User: The target is a domain of the bovine cation-independent mannose-6-phosphate receptor: LLCGVSDGKQRFDLSALARHSELEQNWEAVDGSQREAEKKHFFINICHRVLQTGQARGCPEDAAVCAVDKNGSKNLGRFISSPTREKGNIQLSYSDGDECGGGQKIITNITLMCKPGDLESAPVLTTSRADGCFYEFEWRTAAACVL

The starting antibody Fv is: VH: QVQLVQSGAEVKKPGASVKVSCKAFGYTFTDYYLHWVRQAPGQGLEWVGWINPNSGRTNYAQKFKGRVTMTRDTSISTAYMELSRLRSDDTAVYYCAREEWYDYGFFDYWGQGTMVTVSS VL: DIQMTQSPSSVSASVGDRVTIACRASQSIRSYLNWYQQRPGKAPQLLIYAASSLQSGVPSRFSGSGSGTDFTLTINSLQPEDFATYYCQQSYRIPYTFGGGTKLEIK

Where do they meet?

Advisor: Every structure and outcome here is computed, not measured. Numbering runs sequentially along each chain; H: and L: mark heavy and light chain residues, and target residues have no prefix.

The site centres on the target loop from Thr53 to Gly58. Its Arg57 forms a salt bridge with H:Glu99 and hydrogen bonds with L:Tyr96 and the L:Ser91 backbone. The heavy chain also reaches His41 and Asp69 to Gly72, while the light chain reaches Glu22.

User: What do H:Asp103Ser and L:Arg30Ser do together?

Advisor: The CDR-H3 aspartate grazes Gln55 and Arg57, and the CDR-L1 arginine grazes Gln25. The mutant scores about level with the start, which remains the current lead. The H:Ser103 backbone hydrogen-bonds to Gln55 and Arg57, but H:Trp101 loses its backbone bond to Arg57 and L:Ser30 makes no lasting contact. Gains and losses may cancel.

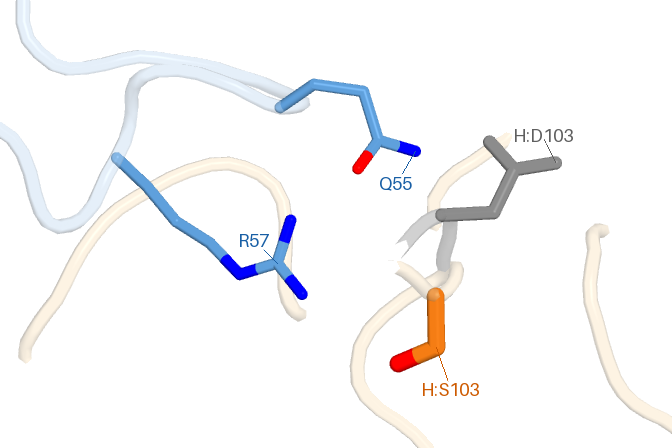
H:Asp103Ser beside Gln55 and Arg57, with the old side chain gray, the new one orange and target residues blue. In every panel, a dashed line is a polar contact in that particular model; some don't hold up in repeat predictions, and the text doesn't count them.

User: And H:Arg57Gly, H:Asn59Tyr and H:Glu100Pro?

Advisor: Only H:Arg57, in CDR-H2, engages the target, through a salt bridge with Asp98. The score is essentially unchanged, so none is kept. No replacement holds a contact, suggesting that this bridge is dispensable.

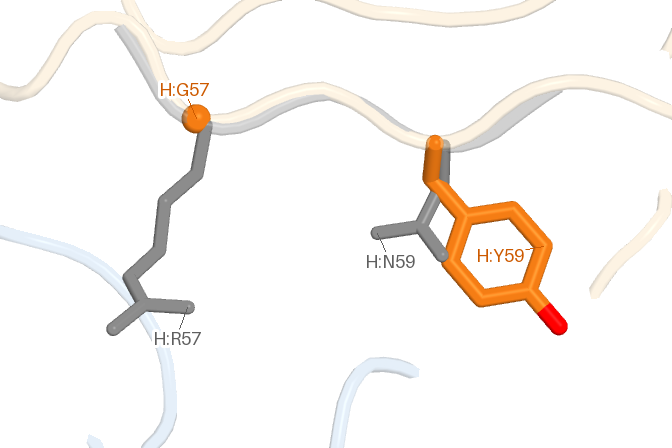
H:Arg57Gly and H:Asn59Tyr, with the old binder overlaid on the new pose.

User: What about H:Trp50Pro with H:Trp101Tyr?

Advisor: Both tryptophans lie against Gly58, and H:Trp101 also contacts Arg57. This mutant is far inferior by the score and is dropped. H:Tyr101 keeps those contacts and adds hydrogen bonds to the Gln55 and Gly58 backbones, but H:Pro50 loses touch. Proline may distort the strand supporting CDR-H2, though neither substitution is tested alone.

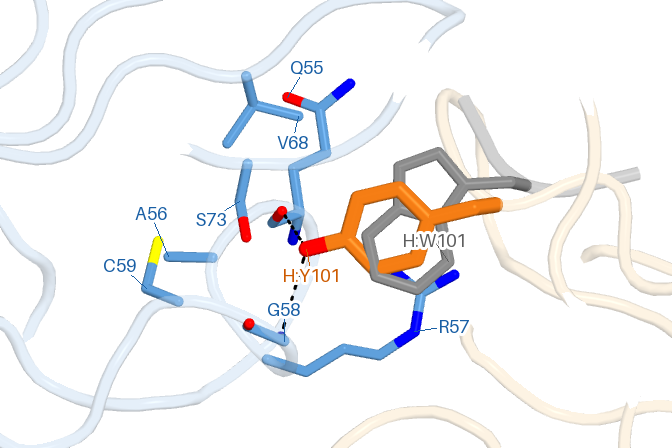
H:Trp101Tyr among target residues including Gln55, Arg57, Gly58 and Val68.

User: Does L:Arg24Gln change anything?

Advisor: This CDR-L1 arginine has no stable target contact. The result is about a tie, and the start stays. Glutamine makes no contact either, which probably explains it.

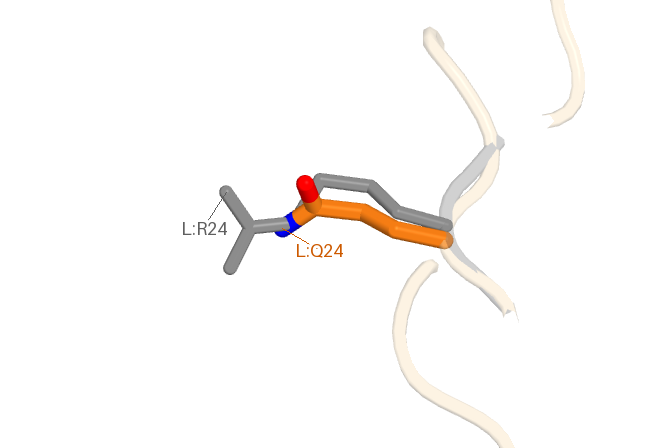
L:Arg24Gln, with no target residue close enough to draw.

User: And H:Asp103Ser alone?

Advisor: The aspartate, again, only brushes Gln55 and Arg57. By the score the mutant is superior, and it becomes the current lead. The serine backbone hydrogen-bonds to both, while H:Trp101 gives up its bond to Arg57 and meets His41. A small, neutral side chain may let the backbone settle against the target loop. L:Arg30Ser apparently offsets this benefit in the earlier pairing.

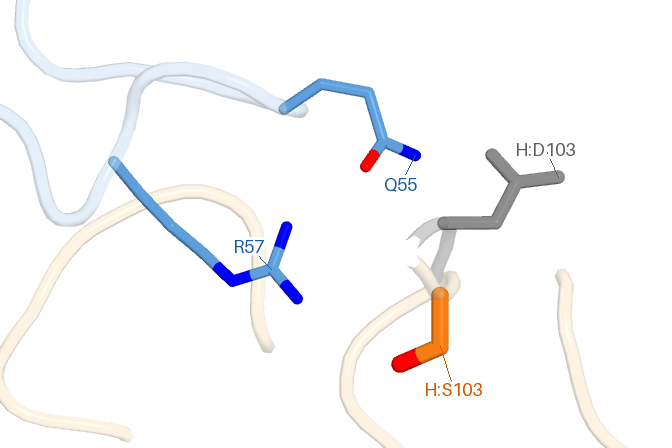
H:Asp103Ser with target Gln55 and Arg57.

User: How about L:Tyr92Ser with L:Ile94Gln?

Advisor: In CDR-L3, the tyrosine covers Thr53 and Gly54 and hydrogen-bonds to the Glu22 and Gly54 backbones; the isoleucine skims Arg57 and Gly58. The pair scores as far inferior and is discarded. Its predicted pose is too uncertain to read contacts from. Lost aromatic packing is a plausible cause, but L:Ile94Gln may contribute.

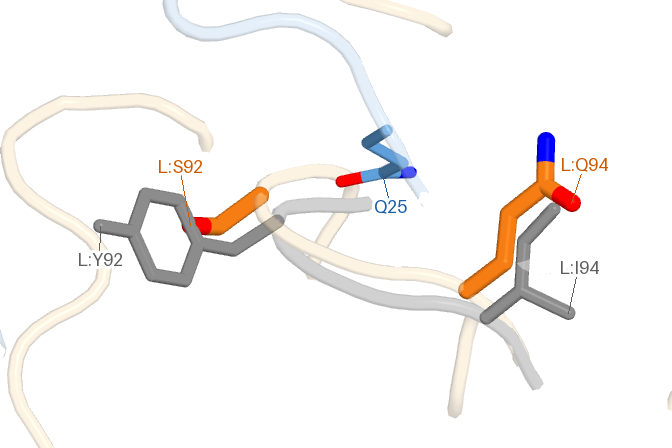
L:Tyr92Ser and L:Ile94Gln with target Gln25, the old binder overlaid on the new pose.

User: What happens with H:Trp50Ser and L:Arg93Leu?

Advisor: In the current lead, the tryptophan just reaches Gly58, and the arginine forms a salt bridge with Glu22. The score is inferior, so both original residues stay. Leucine rests on Glu22 and Thr53 without pairing charges, and serine has no lasting contact. Either the lost bridge or the lost tryptophan bulk could be responsible.

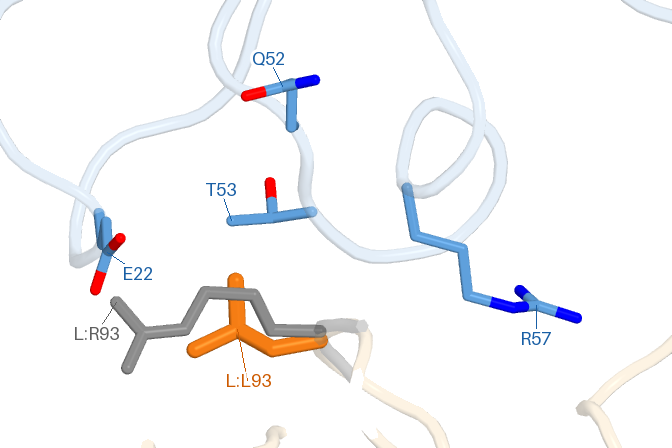
L:Arg93Leu near target Glu22, Gln52, Thr53 and Arg57.

User: And H:Arg57Gly, H:Glu100Asp and L:Arg30Ser?

Advisor: H:Arg57 now grazes Pro60 and Ser73, H:Glu100 holds no contact, and L:Arg30 leans on Gln25. Superior by the score, this mutant becomes the current lead. None of the new residues steadily touches the target, but H:Asn52 and H:Ser55 gain hydrogen bonds to the Lys70 and Asn71 backbones, respectively. Glycine might let CDR-H2 adjust, yet its earlier combination brings no gain, so the credit belongs to the set.

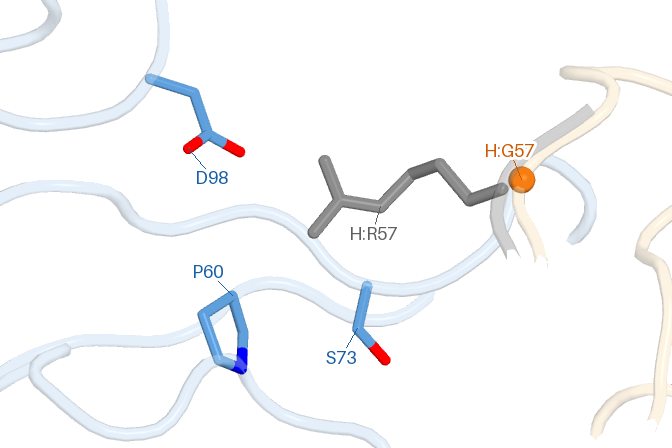
H:Arg57Gly near target Pro60, Ser73 and Asp98.

User: What of H:Leu34Met, H:Asn59Arg, H:Asp100Pro and L:Ser30Arg?

Advisor: None of the outgoing residues has a stable target contact. The mutant is comparable by the score and is not adopted. H:Arg59 hydrogen-bonds to the Gly58 and Cys59 backbones, and L:Arg30 to Gln25. These added contacts do not explain the flat result.

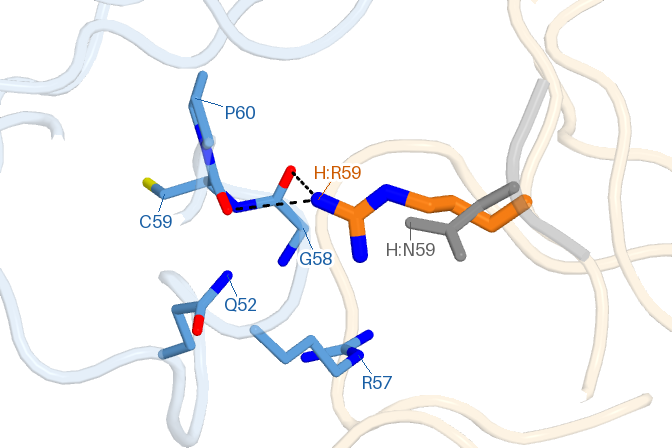
H:Asn59Arg beside target Gln52 and Arg57 through Pro60.

User: And H:Asp100Pro with L:Arg93Lys?

Advisor: The aspartate has no steady target partner; the arginine lies against Thr53 and pairs with Glu22. The score hardly moves, and the current lead stands. Lysine preserves both the packing and the salt bridge, so either positive side chain seems to serve.

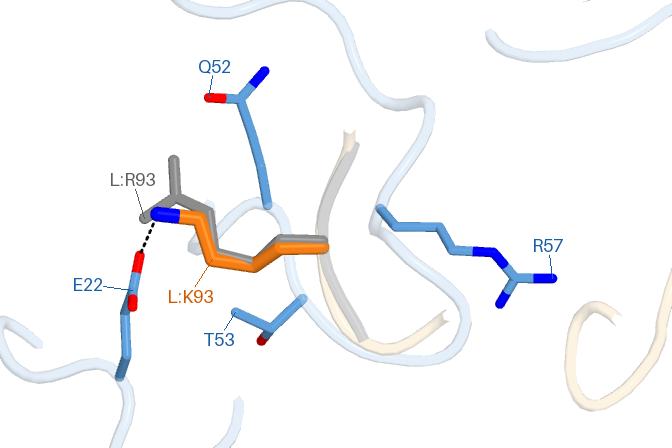
L:Arg93Lys near target Glu22, Gln52, Thr53 and Arg57.

User: How do H:Tyr109Ser and L:Ser30Tyr fare?

Advisor: Neither existing residue maintains a target contact. The mutant comes out inferior by the score and is set aside. L:Tyr30 hydrogen-bonds to the Leu23 backbone, while H:Asn52 loses its bond to Lys70. H:Tyr109 may support the base of CDR-H3, but the contacts leave the cause unsettled.

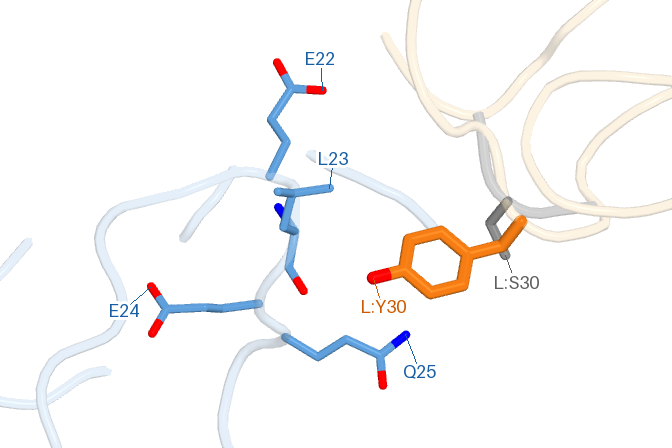
L:Ser30Tyr beside target Glu22 through Gln25.

User: What about H:Asn59Arg with H:Lys65Gln?

Advisor: Neither the CDR-H2 asparagine nor the framework lysine engages the target. This pair is on a par with the current lead, which stays. H:Arg59 again bonds to the Gly58 and Cys59 backbones, and H:Gln65 makes no contact. The new bonds may only repay the cost of taking arginine out of water.

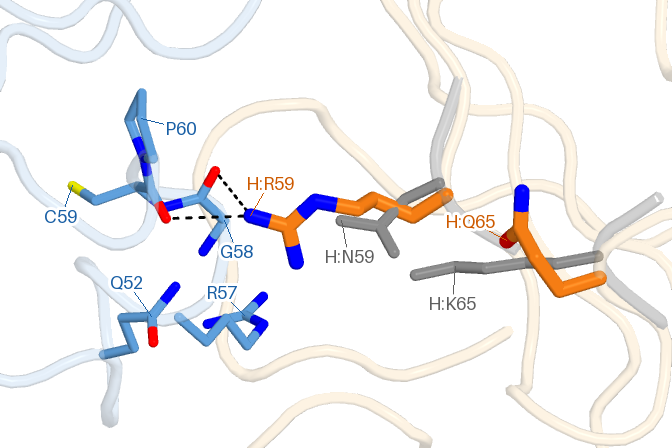
H:Asn59Arg and H:Lys65Gln, with target Gln52 and Arg57 through Pro60.

User: And H:Asn59Arg, L:Ser28Tyr, L:Tyr92Trp and L:Arg93Lys together?

Advisor: H:Asn59 has no stable contact, and L:Ser28 brushes Leu23. L:Tyr92 covers Thr53 and Gly54 and bonds to the Glu22 backbone, while L:Arg93 pairs with that residue's side chain. The mutant is slightly superior by the score and becomes the current lead.

L:Tyr28 now packs against Leu23. L:Trp92 retains the packing and the backbone bond with Gly54, though not the bond to Glu22. L:Lys93 keeps the salt bridge, and H:Arg59 bonds as before. Since those last two also appear in level mutants, the aromatic substitutions may supply the small gain, but neither is isolated.

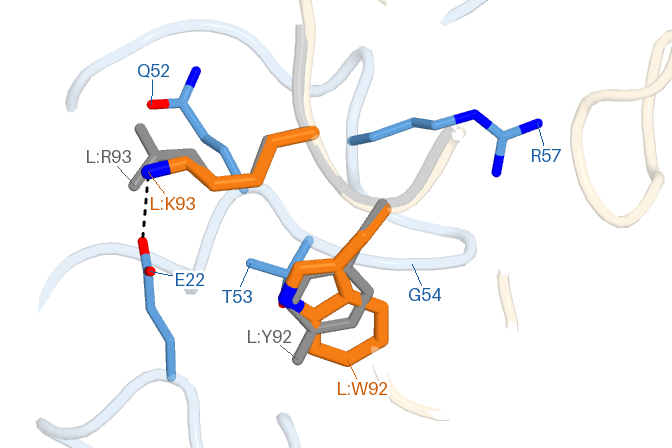
L:Tyr92Trp and L:Arg93Lys near target residues including Glu22, Thr53 and Gly54.

User: What do H:Ser55His and H:Tyr102Val do?

Advisor: The serine hydrogen-bonds to the Asn71 backbone; the tyrosine hydrogen-bonds to His41 and sits against it and Gln55. By the score this mutant is far inferior, and it is not kept. Histidine only grazes Asn71. Valine touches Asp69 and bonds to Gln55 through its backbone, but loses His41, while the CDR-H2 bonds to Lys70 also disappear. Valine is probably too short and histidine may be too bulky, though their effects cannot be separated.

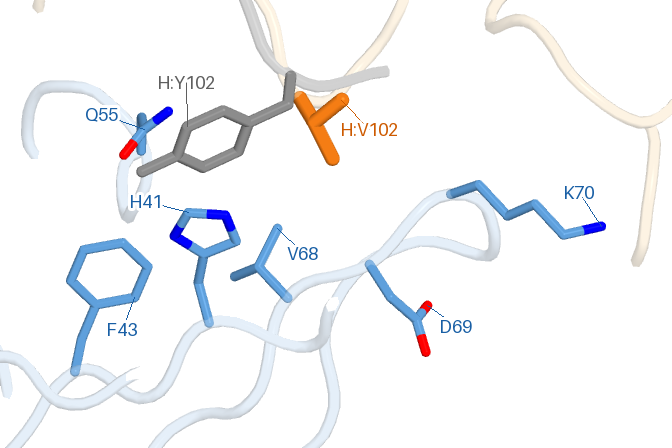
H:Tyr102Val among target residues including His41, Gln55 and Asp69.

User: Which design is best overall?

Advisor: The current lead, which is far superior to the start by the score and has a confidently predicted interface. It carries H:Arg57Gly, H:Asn59Arg, H:Glu100Asp, H:Asp103Ser, L:Ser28Tyr, L:Arg30Ser, L:Tyr92Trp and L:Arg93Lys.

Its sequence is: VH: QVQLVQSGAEVKKPGASVKVSCKAFGYTFTDYYLHWVRQAPGQGLEWVGWINPNSGGTRYAQKFKGRVTMTRDTSISTAYMELSRLRSDDTAVYYCAREDWYSYGFFDYWGQGTMVTVSS VL: DIQMTQSPSSVSASVGDRVTIACRASQYISSYLNWYQQRPGKAPQLLIYAASSLQSGVPSRFSGSGSGTDFTLTINSLQPEDFATYYCQQSWKIPYTFGGGTKLEIK

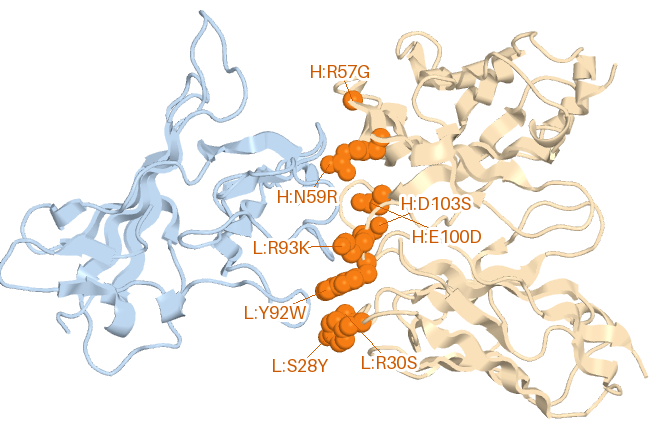
The final complex, with the target pale blue, the binder pale orange and side chains that differ from the start as orange spheres.

User: So what does this target want from a binder?

Advisor: The predictions favor surrounding target Arg57 with the negative charge of H:Glu99, the ring of L:Tyr96 and backbone hydrogen bonds from L:Ser91 and H:Ser103. That small, neutral heavy chain serine is the only substitution shown to help by itself.

They also favor aromatics at L:92 over Thr53 and Gly54, at H:101 and H:102 against His41, at H:50 against Gly58, and perhaps at L:28 against Leu23. Arginine or lysine at L:93 suits Glu22, and the small polar H:Asn52, H:Asn54 and H:Ser55 suit the backbone of Lys70 and Asn71.

They disfavor mutants that shrink the aromatics at H:50, H:102, H:109 or L:92, remove the charge at L:93, or enlarge H:55, although each warning rests on paired substitutions. Extra contacts alone do not ensure stronger predicted binding.